The target is phosphinothricin acetyltransferase from Phycisphaerae.

Target sequence: MRIRLMQREDCGPVADVLNHAISTGIAHFGTVMTNEDEVRADWEATRAVYPWLVAGSDDDSFIGFAKASAWKSRKAYAWTVESGIYLVEGAQGKGVGSALYESLFTALRAQGYRVVLAGVSVPNPASERLHETLGMRRVGDIAPAGYKHGQWVDVRIYQKLLSPCDGTDIPMPIRDVQSTWDELEAKKQVNT

Starting minibinder sequence: MTEEEIEIIVEILEDKIDPLMFQLKYGDLSDEEYREIKKRLNKVEELYAKFRLELYKRWLANQ

Predicted starting complex, target first:
């Protein structure tokens, strides 16, 4: 399994996994299908400052992705991101989610981000365990949060602190994704 | 362009993003209206990223 930055060729598979979540479950609150062009436009607009990571199998088959996005656009929130993670059917329970999120958090920390928020539709024991095992703290439930597929859905909010946030610490401006990723990849080669 | 001018541009772009996101989330939009607002949001987001990264470059040069 290999974790890498998303490329243009991944936009189709990303749209497919998002559409599967939209049409078949409660994990994604969207009810309107997306397409490759919309994914590409969102990716191109945000990829310079928000990482989009893809997990590929040993034969380079797409098995999932994770990304960060703005939680809120106001300056005070510039160091807080929202995370999302989606795996193809059958990829669950194989450590793919943990690998994607660990790589995402490592990149986000190196860029200067401080806080990650993730909303999980509950009950979802696999996703709840994933977030908790990664050291994320449950900060609250929105119960109910929405209505989909004939049922009311609760959302649990998890928080990851990427680095300390005390009142004397002045956060750096956010570093670009590509330079950060290249530096992290170079460090892996040296440390092994 | 001065660092202060870049900071002002970043603030202006931040102020543009919130209303566009609100319209997409809560607006009573036709499919065509949704696509047009989404396209505008994506363009504003791209500019926002560009100027945020310019602030990083200047911060780095002053370390």
């Amino acid at each position: 399994m290999r974790i890498r930055l998303m490329q243009r060729e991944d936009c189709g598979p990303v749209a497919d996994v998002l559409n599967h979540a939209i049409s078949t479950g409660i994990a994604h609150f969207g009810t309107v299908m997306t397409n490759e062009d919309e994914v590409r436009a969102d990716w191109e607009a945000t990829r310079a400052v928000y990482p989009w990571l893809v997990a590929g199998s040993d034969d380079d088959s797409f098995i999932g992705f994770a990304k960060a996005s703005a939680w809120k656009s106001r300056k005070a929130y510039a160091w807080t991101v929202e995370s999302g993670i989606y795996l193809v059917e059958g990829a669950q329970g194989k450590g793919v989610g943990s690998a994607l999120y660990e790589s995402l958090f490592t990149a986000l920390r190196a860029q200067g981000y401080r806080v990650v928020l993730a909303g999980v539709s509950v009950p979802n024991p696999a996703s709840e365990r994933l977030h908790e095992t990664l050291g994320m703290r449950r900060v609250g439930d929105i119960a109910p949060a929405g209505y989909k597929h004939g049922q009311w859905v609760d959302v649990r909010i998890y928080q990851k602190l990427l680095s300390p946030c005390d009142g004397t610490d002045i956060p750096m401006p956010i570093r670009d994704v590509q330079s950060t990723w290249d530096e992290l990849e170079a460090k892996k080669q040296v440390n092994t | 362009m001065t660092e202060e001018e870049i900071e002002i541009i970043v603030e202006i772009l931040e102020d543009k993003i919130d209303p566009l996101m609100f319209q997409l989330k809560y607006g009573d939009l036709s499919d065509e209206e949704y696509r047009e607002i989404k396209k505008r949001l994506n363009k504003v987001e791209e500019l926002y990223a560009k100027f945020r990264l310019e602030l990083y470059k200047r911060w780095l040069a002053n370390q």

All structures and binding effects described here come from computation rather than measurement.

## Round 1: E46K + Y56D

Both substitutions fell in the binder's second helix, where E46 grazed the target's A45 and Y56 lay against the target's M172, P173, I174 and R175. Predicted affinity decreased relative to the starting design, which remained the baseline. The variant had no reliable bound pose. Trading a broad aromatic ring for a small carboxylate on a largely nonpolar loop was the likelier cause, though the charge reversal at 46 may have contributed.

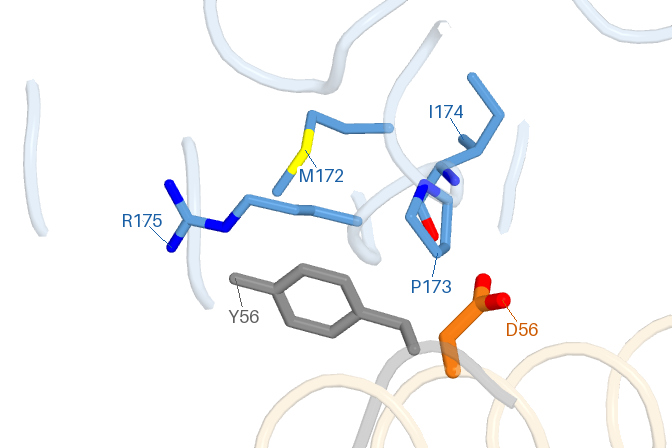
Y56D beside target residues M172, P173, I174 and R175, with the old side chain gray, the new one orange and the target's residues blue. The close-ups each come from a single predicted structure, whose polar contacts are dashed; the text counts only contacts that most of the models share.

## Round 2: K57E

This substitution reversed the charge of K57, a second-helix residue with no consistent contact with the target. The predicted effect was negative, and the lysine stayed. The complex could no longer be modelled with confidence, a result the contacts did not explain.

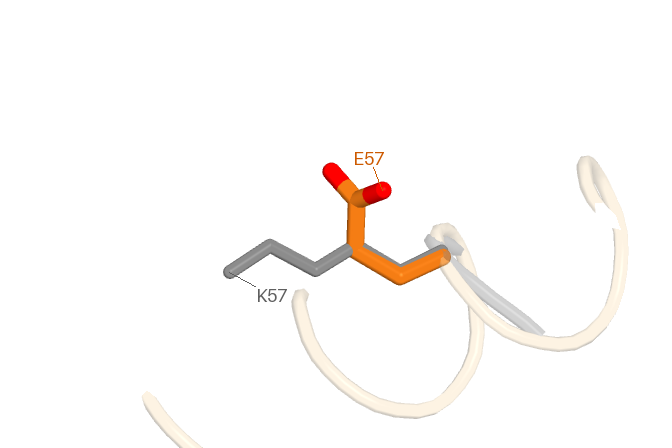
K57E, with no target residue near enough to be drawn.

## Round 3: K38R + Y56H

The binder's K38, in the second helix, formed a salt bridge with the target's D42, while Y56 covered the target's M172 to R175 loop. Together the substitutions decreased predicted affinity, and neither was kept. No dependable pose emerged. Histidine offers less nonpolar surface than tyrosine, and arginine presents its charge with a different geometry, so either could have been responsible.

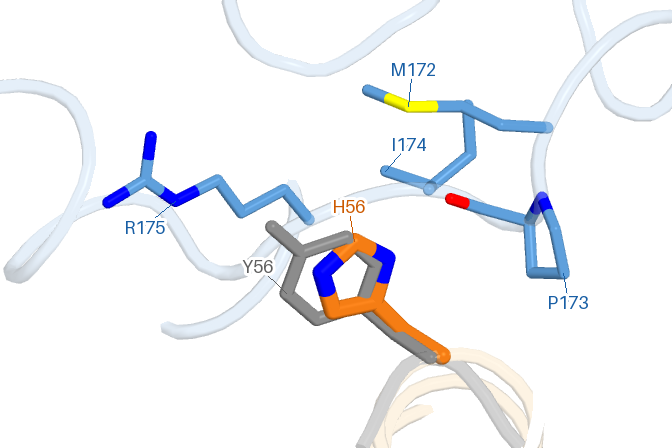
Y56H with the target's M172, P173, I174 and R175.

## Round 4: L53Y

The binder's L53 sat in the second helix against the target's V49 and D176. Predicted affinity fell sharply, so leucine was retained. With tyrosine the binding mode was uncertain. A rigid ring probably could not fit where the shorter, branched side chain had lain between the two target loops.

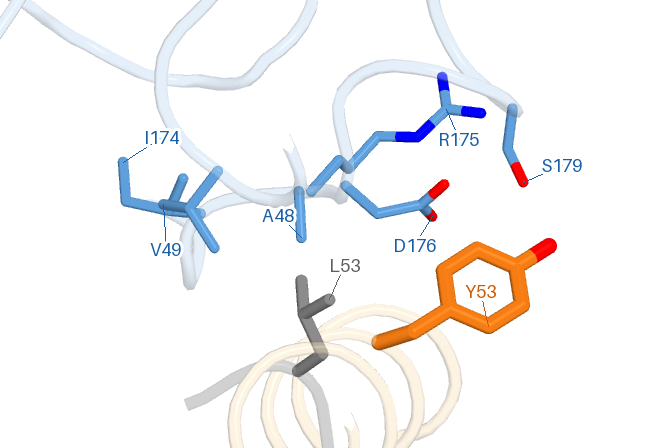
L53Y among target residues A48, V49, I174, R175, D176 and S179.

## Round 5: E14L

In the binder's first helix, E14 rested against the target's S73 and K75, without a salt bridge to the lysine. The substitution brought a large increase in predicted affinity, and this design became the baseline.

Leucine packed on the same residues. Elsewhere, the binder's E11 came into contact with the target's K75, and the binder's R52 with the target's I174. Much of a lysine side chain is hydrocarbon, and leucine could probably cover that surface without the cost of stripping water from a carboxylate. It also favors helix formation, which may have helped.

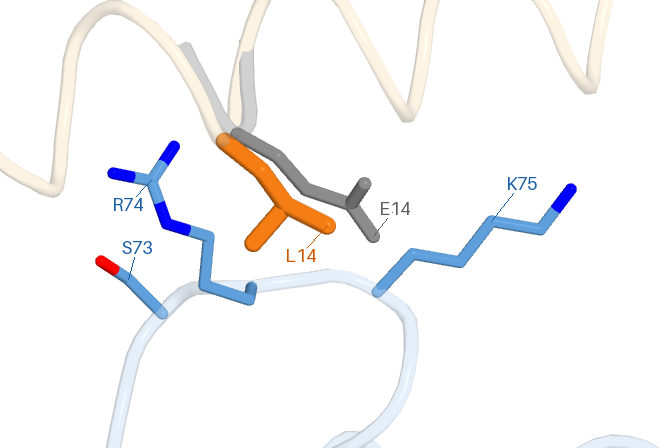
E14L next to the target's S73, R74 and K75.

## Round 6: K38Q

Here a neutral amide replaced the binder lysine that paired with the target's D42. The predicted effect was negative, and the baseline stood. Glutamine made no lasting contact with the target, although the binder's L53 picked up the target's A48. That extra packing apparently did not make up for the lost salt bridge.

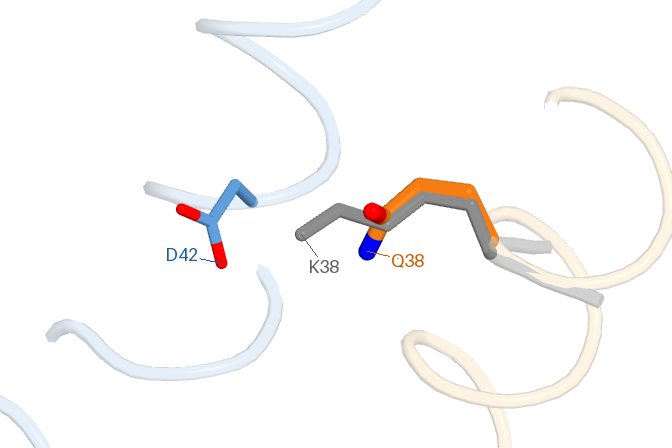
K38Q and the target's D42.

## Round 7: L53H

The binder leucine lying on the target's V49 and D176 was changed to histidine. A large decrease in predicted affinity followed, and the substitution was dropped. As with tyrosine, the pose was unresolved. Since histidine is the smaller ring, size alone seemed an incomplete explanation, and the site may have preferred an aliphatic side chain to a flat one with a polar group.

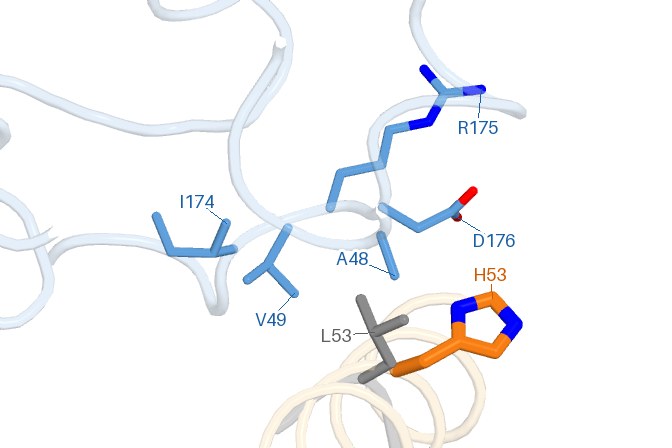
L53H with target residues A48, V49, I174, R175 and D176.

## Round 8: L14F + L55F

Two binder leucines became phenylalanines: L14, which packed on the target's S73 and K75, and L55, which only brushed the target's P173 from the second helix. The predicted effect was strongly negative, leaving the baseline unchanged. The binder could not be placed reliably. A ring may have crowded the target loop opposite position 14, but the two substitutions could not be judged separately.

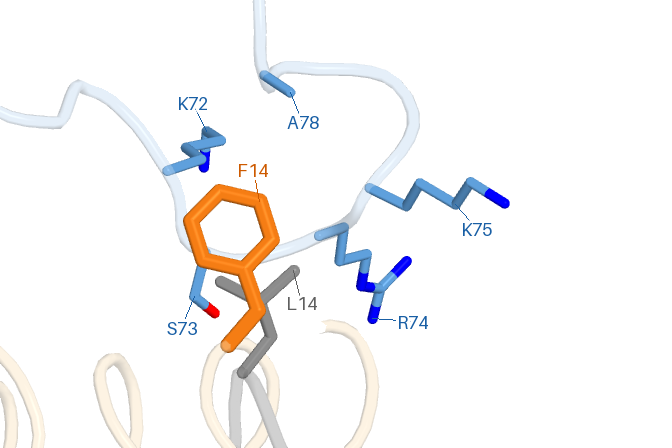
L14F beside the target's K72, S73, R74, K75 and A78.

## Round 9: L14D + L55D

The same binder leucines, one on the target's S73 and K75 and the other at the edge of its P173, were changed to aspartate. Predicted affinity decreased steeply, and both substitutions were discarded.

The binder's D14 reached only the target's S73, and the binder's E11 also lost its contact with the target's K75. At the other end, the binder's D55 packed on the target's P173. Losing the packing on K75 was a plausible cause, though aspartate is also a poor helix former and could have been costly at either position.

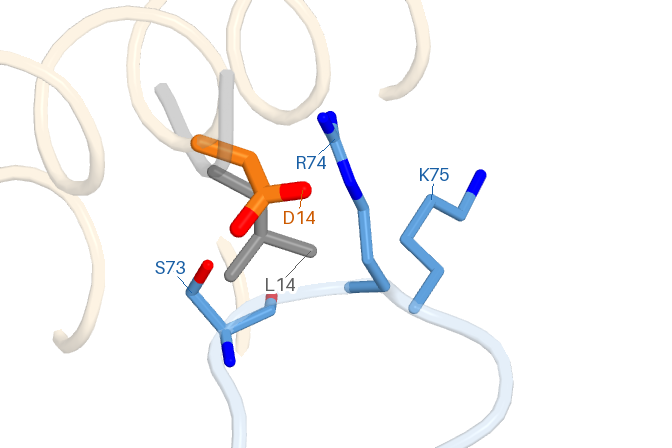
L14D with the target's S73, R74 and K75.

## Round 10: L14P + K38E

These substitutions altered the binder's L14, seated on the target's S73 and K75, and its K38, paired with the target's D42. The predicted effect was large and negative, so neither went forward. No trustworthy pose was found. Proline probably disrupted the first helix, and glutamate would have put a negative charge opposite the target's aspartate. Either might have sufficed.

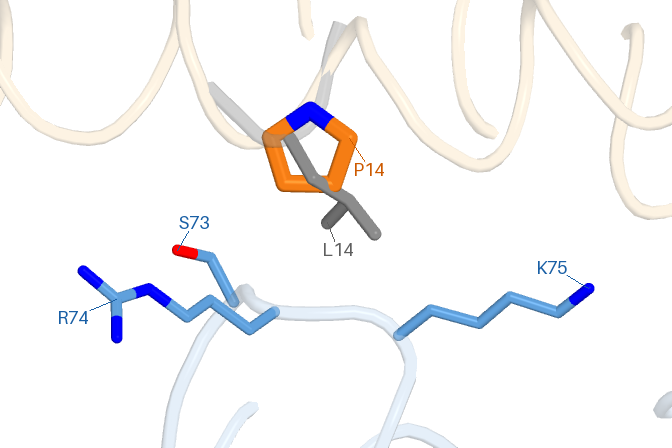
L14P alongside target residues S73, R74 and K75.

## Round 11: D18E + E46Y

In the binder's first helix, D18 hydrogen-bonded to the target's S73 and formed a salt bridge with the target's R74. In the second, E46 still only skimmed the target's A45. Predicted affinity increased, and both substitutions joined E14L in the new baseline.

The binder's E18 kept the salt bridge but gave up the hydrogen bonding to the serine, while its Y46 packed on the target's A45. The ring may have supplied useful nonpolar contact, and glutamate generally suits a helix better than aspartate does. Neither substitution was tried alone, so the gain belonged to the pair.

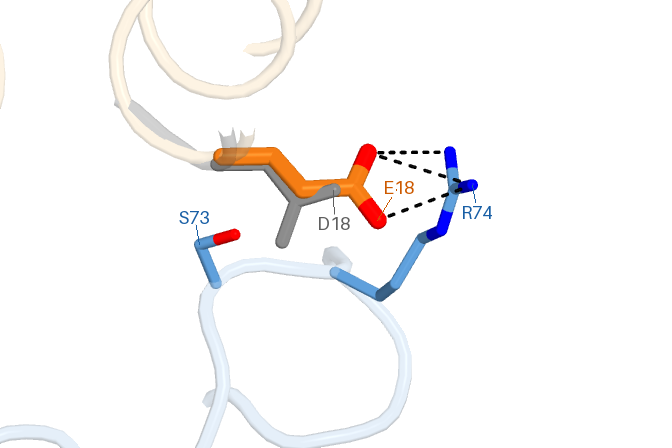
D18E with the target's S73 and R74.

## Round 12: L55Q + N62K

Near the binder's C terminus, L55 made only glancing contact with the target's P173, and N62 had no regular partner on the target. Predicted affinity was essentially unchanged, and the baseline was kept.

Glutamine touched the proline just as lightly, and lysine found no steady partner. The binder's N42 lost its packing on the target's A41, with little apparent consequence. Both substituted positions seemed peripheral enough to accept these polar side chains.

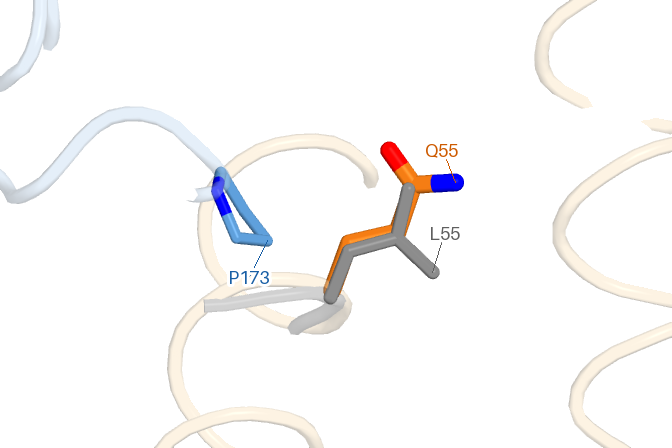
L55Q near the target's P173.

## Round 13: E45R + L53F

In this baseline the binder's E45 lay close to the like charge of the target's D42, and its L53 still packed on the target's V49 and D176. The pair decreased predicted affinity by a wide margin and was set aside.

The variant had no well-defined pose. Arginine might have relieved the repulsion, but its own effect could not be read. Phenylalanine was the stronger suspect, given the results with tyrosine and histidine. If it was responsible, the difficulty at 53 lay in ring shape more than polarity.

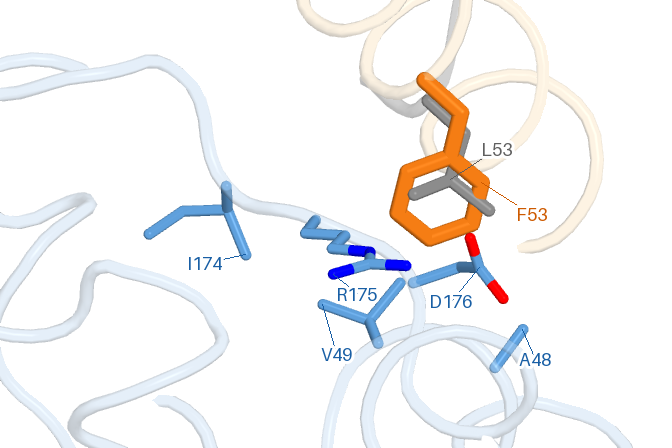
L53F among the target's A48, V49, I174, R175 and D176.

## Round 14: N42H

From the second helix, the binder's N42 packed on the target's A41 and A45 and hydrogen-bonded to the target's D42. The predicted effect was strongly negative, and asparagine stayed.

Histidine packed against all of these residues but made no hydrogen bond, and the binder's K38 lost its salt bridge to the target's D42. The larger ring probably covered the carboxylate while depriving it of its polar partners.

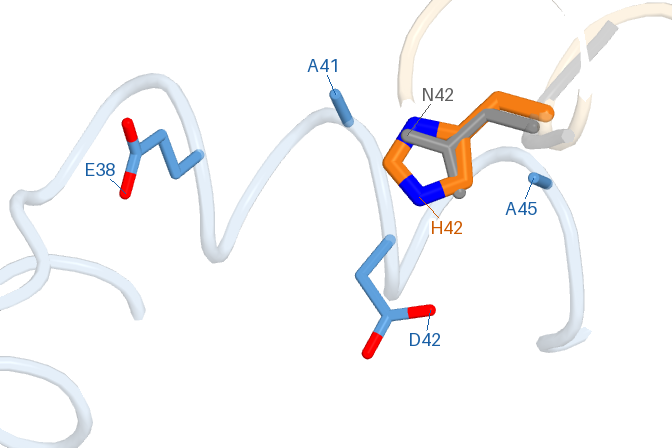
N42H with target residues E38, A41, D42 and A45.

## Round 15: L14Q + L55F

The binder's L14, on the target's S73 and K75, became glutamine, and its L55, at the fringe of the target's P173, became phenylalanine. Predicted affinity dropped a long way, and the baseline held.

The binder's Q14 touched the target's K75 but no longer its S73, while F55 packed on the target's P173. The result fitted a preference for leucine over polar side chains at 14. However, L55F was also present in round 8, so it may have contributed to both decreases.

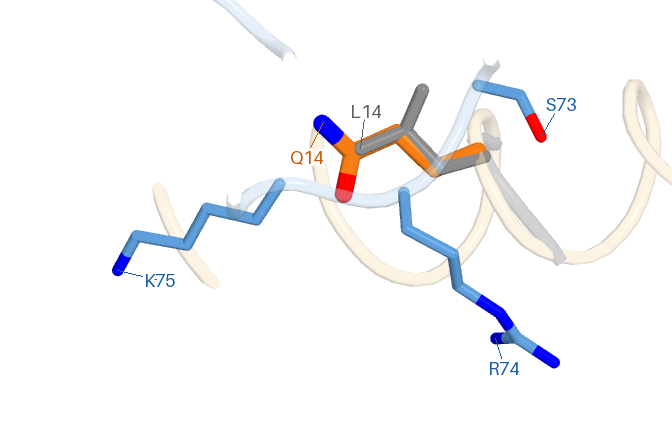
L14Q beside the target's S73, R74 and K75.

## Round 16: K38Y

Tyrosine replaced the binder lysine that formed the salt bridge with the target's D42. There was a large decrease in predicted affinity, and the substitution was not kept. No convincing pose remained. Glutamine had also removed the charge, at a smaller cost, which suggested that the bulky ring added a problem of its own.

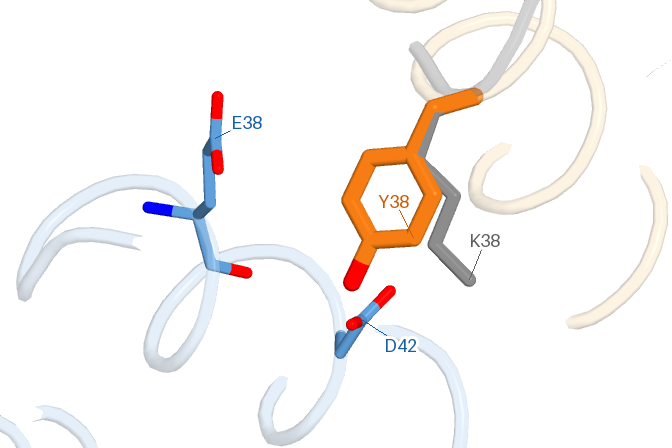
K38Y laid onto the baseline's pose, with the target's E38 and D42.

## The final design and the target's preferences

The best design was the one from round 11, carrying E14L + D18E + E46Y. Its predicted affinity was much higher than that of the starting design, and its interface was modelled with confidence.

Final sequence: MTEEEIEIIVEILLDKIEPLMFQLKYGDLSDEEYREIKKRLNKVEYLYAKFRLELYKRWLANQ

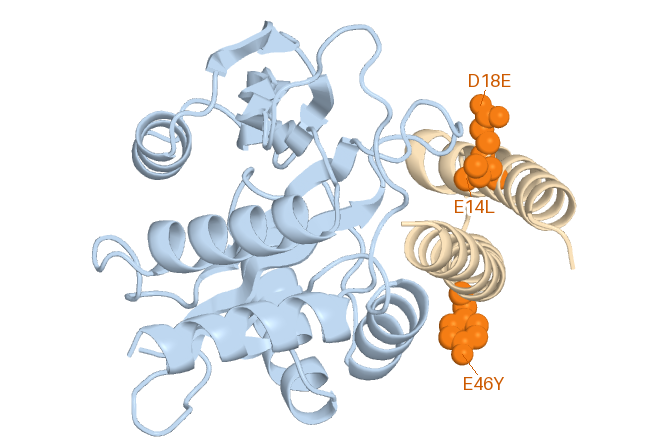
The whole final complex, with the target pale blue, the binder pale orange and the side chains that differ from the start as orange spheres.

Against the target's S73 to K75 loop, the predictions favored leucine at binder position 14, flanked by acidic residues: E11 paired with the target's K75, and E18 with its R74. Leucine clearly outperformed glutamate at 14, and variants with aspartate, glutamine, phenylalanine or proline there all fared poorly, though each carried a second substitution.

Along the target's helix, the predictions favored lysine at binder position 38 and a compact hydrogen-bond donor, asparagine, at 42, both engaging the target's D42. Binder Y46 on the target's A45 was favored in combination with E18. The binder's R35 also formed a salt bridge with the target's E38, but was never varied.

Toward the binder's C terminus, the predictions favored leucine at 53 against the target's V49 and D176 and, less conclusively, tyrosine at 56 across the target's M172 to R175 loop. The binder's R52, hydrogen-bonded to the target's Y50 and A78 backbone, and its W59, on the target's M172 and P173, supported this region but went untested. Binder positions 55 and 62 tolerated glutamine and lysine together. The changes to avoid, according to the predictions, were rings at 38, 42 or 53, loss of the positive charge at 38, and glutamate at 57.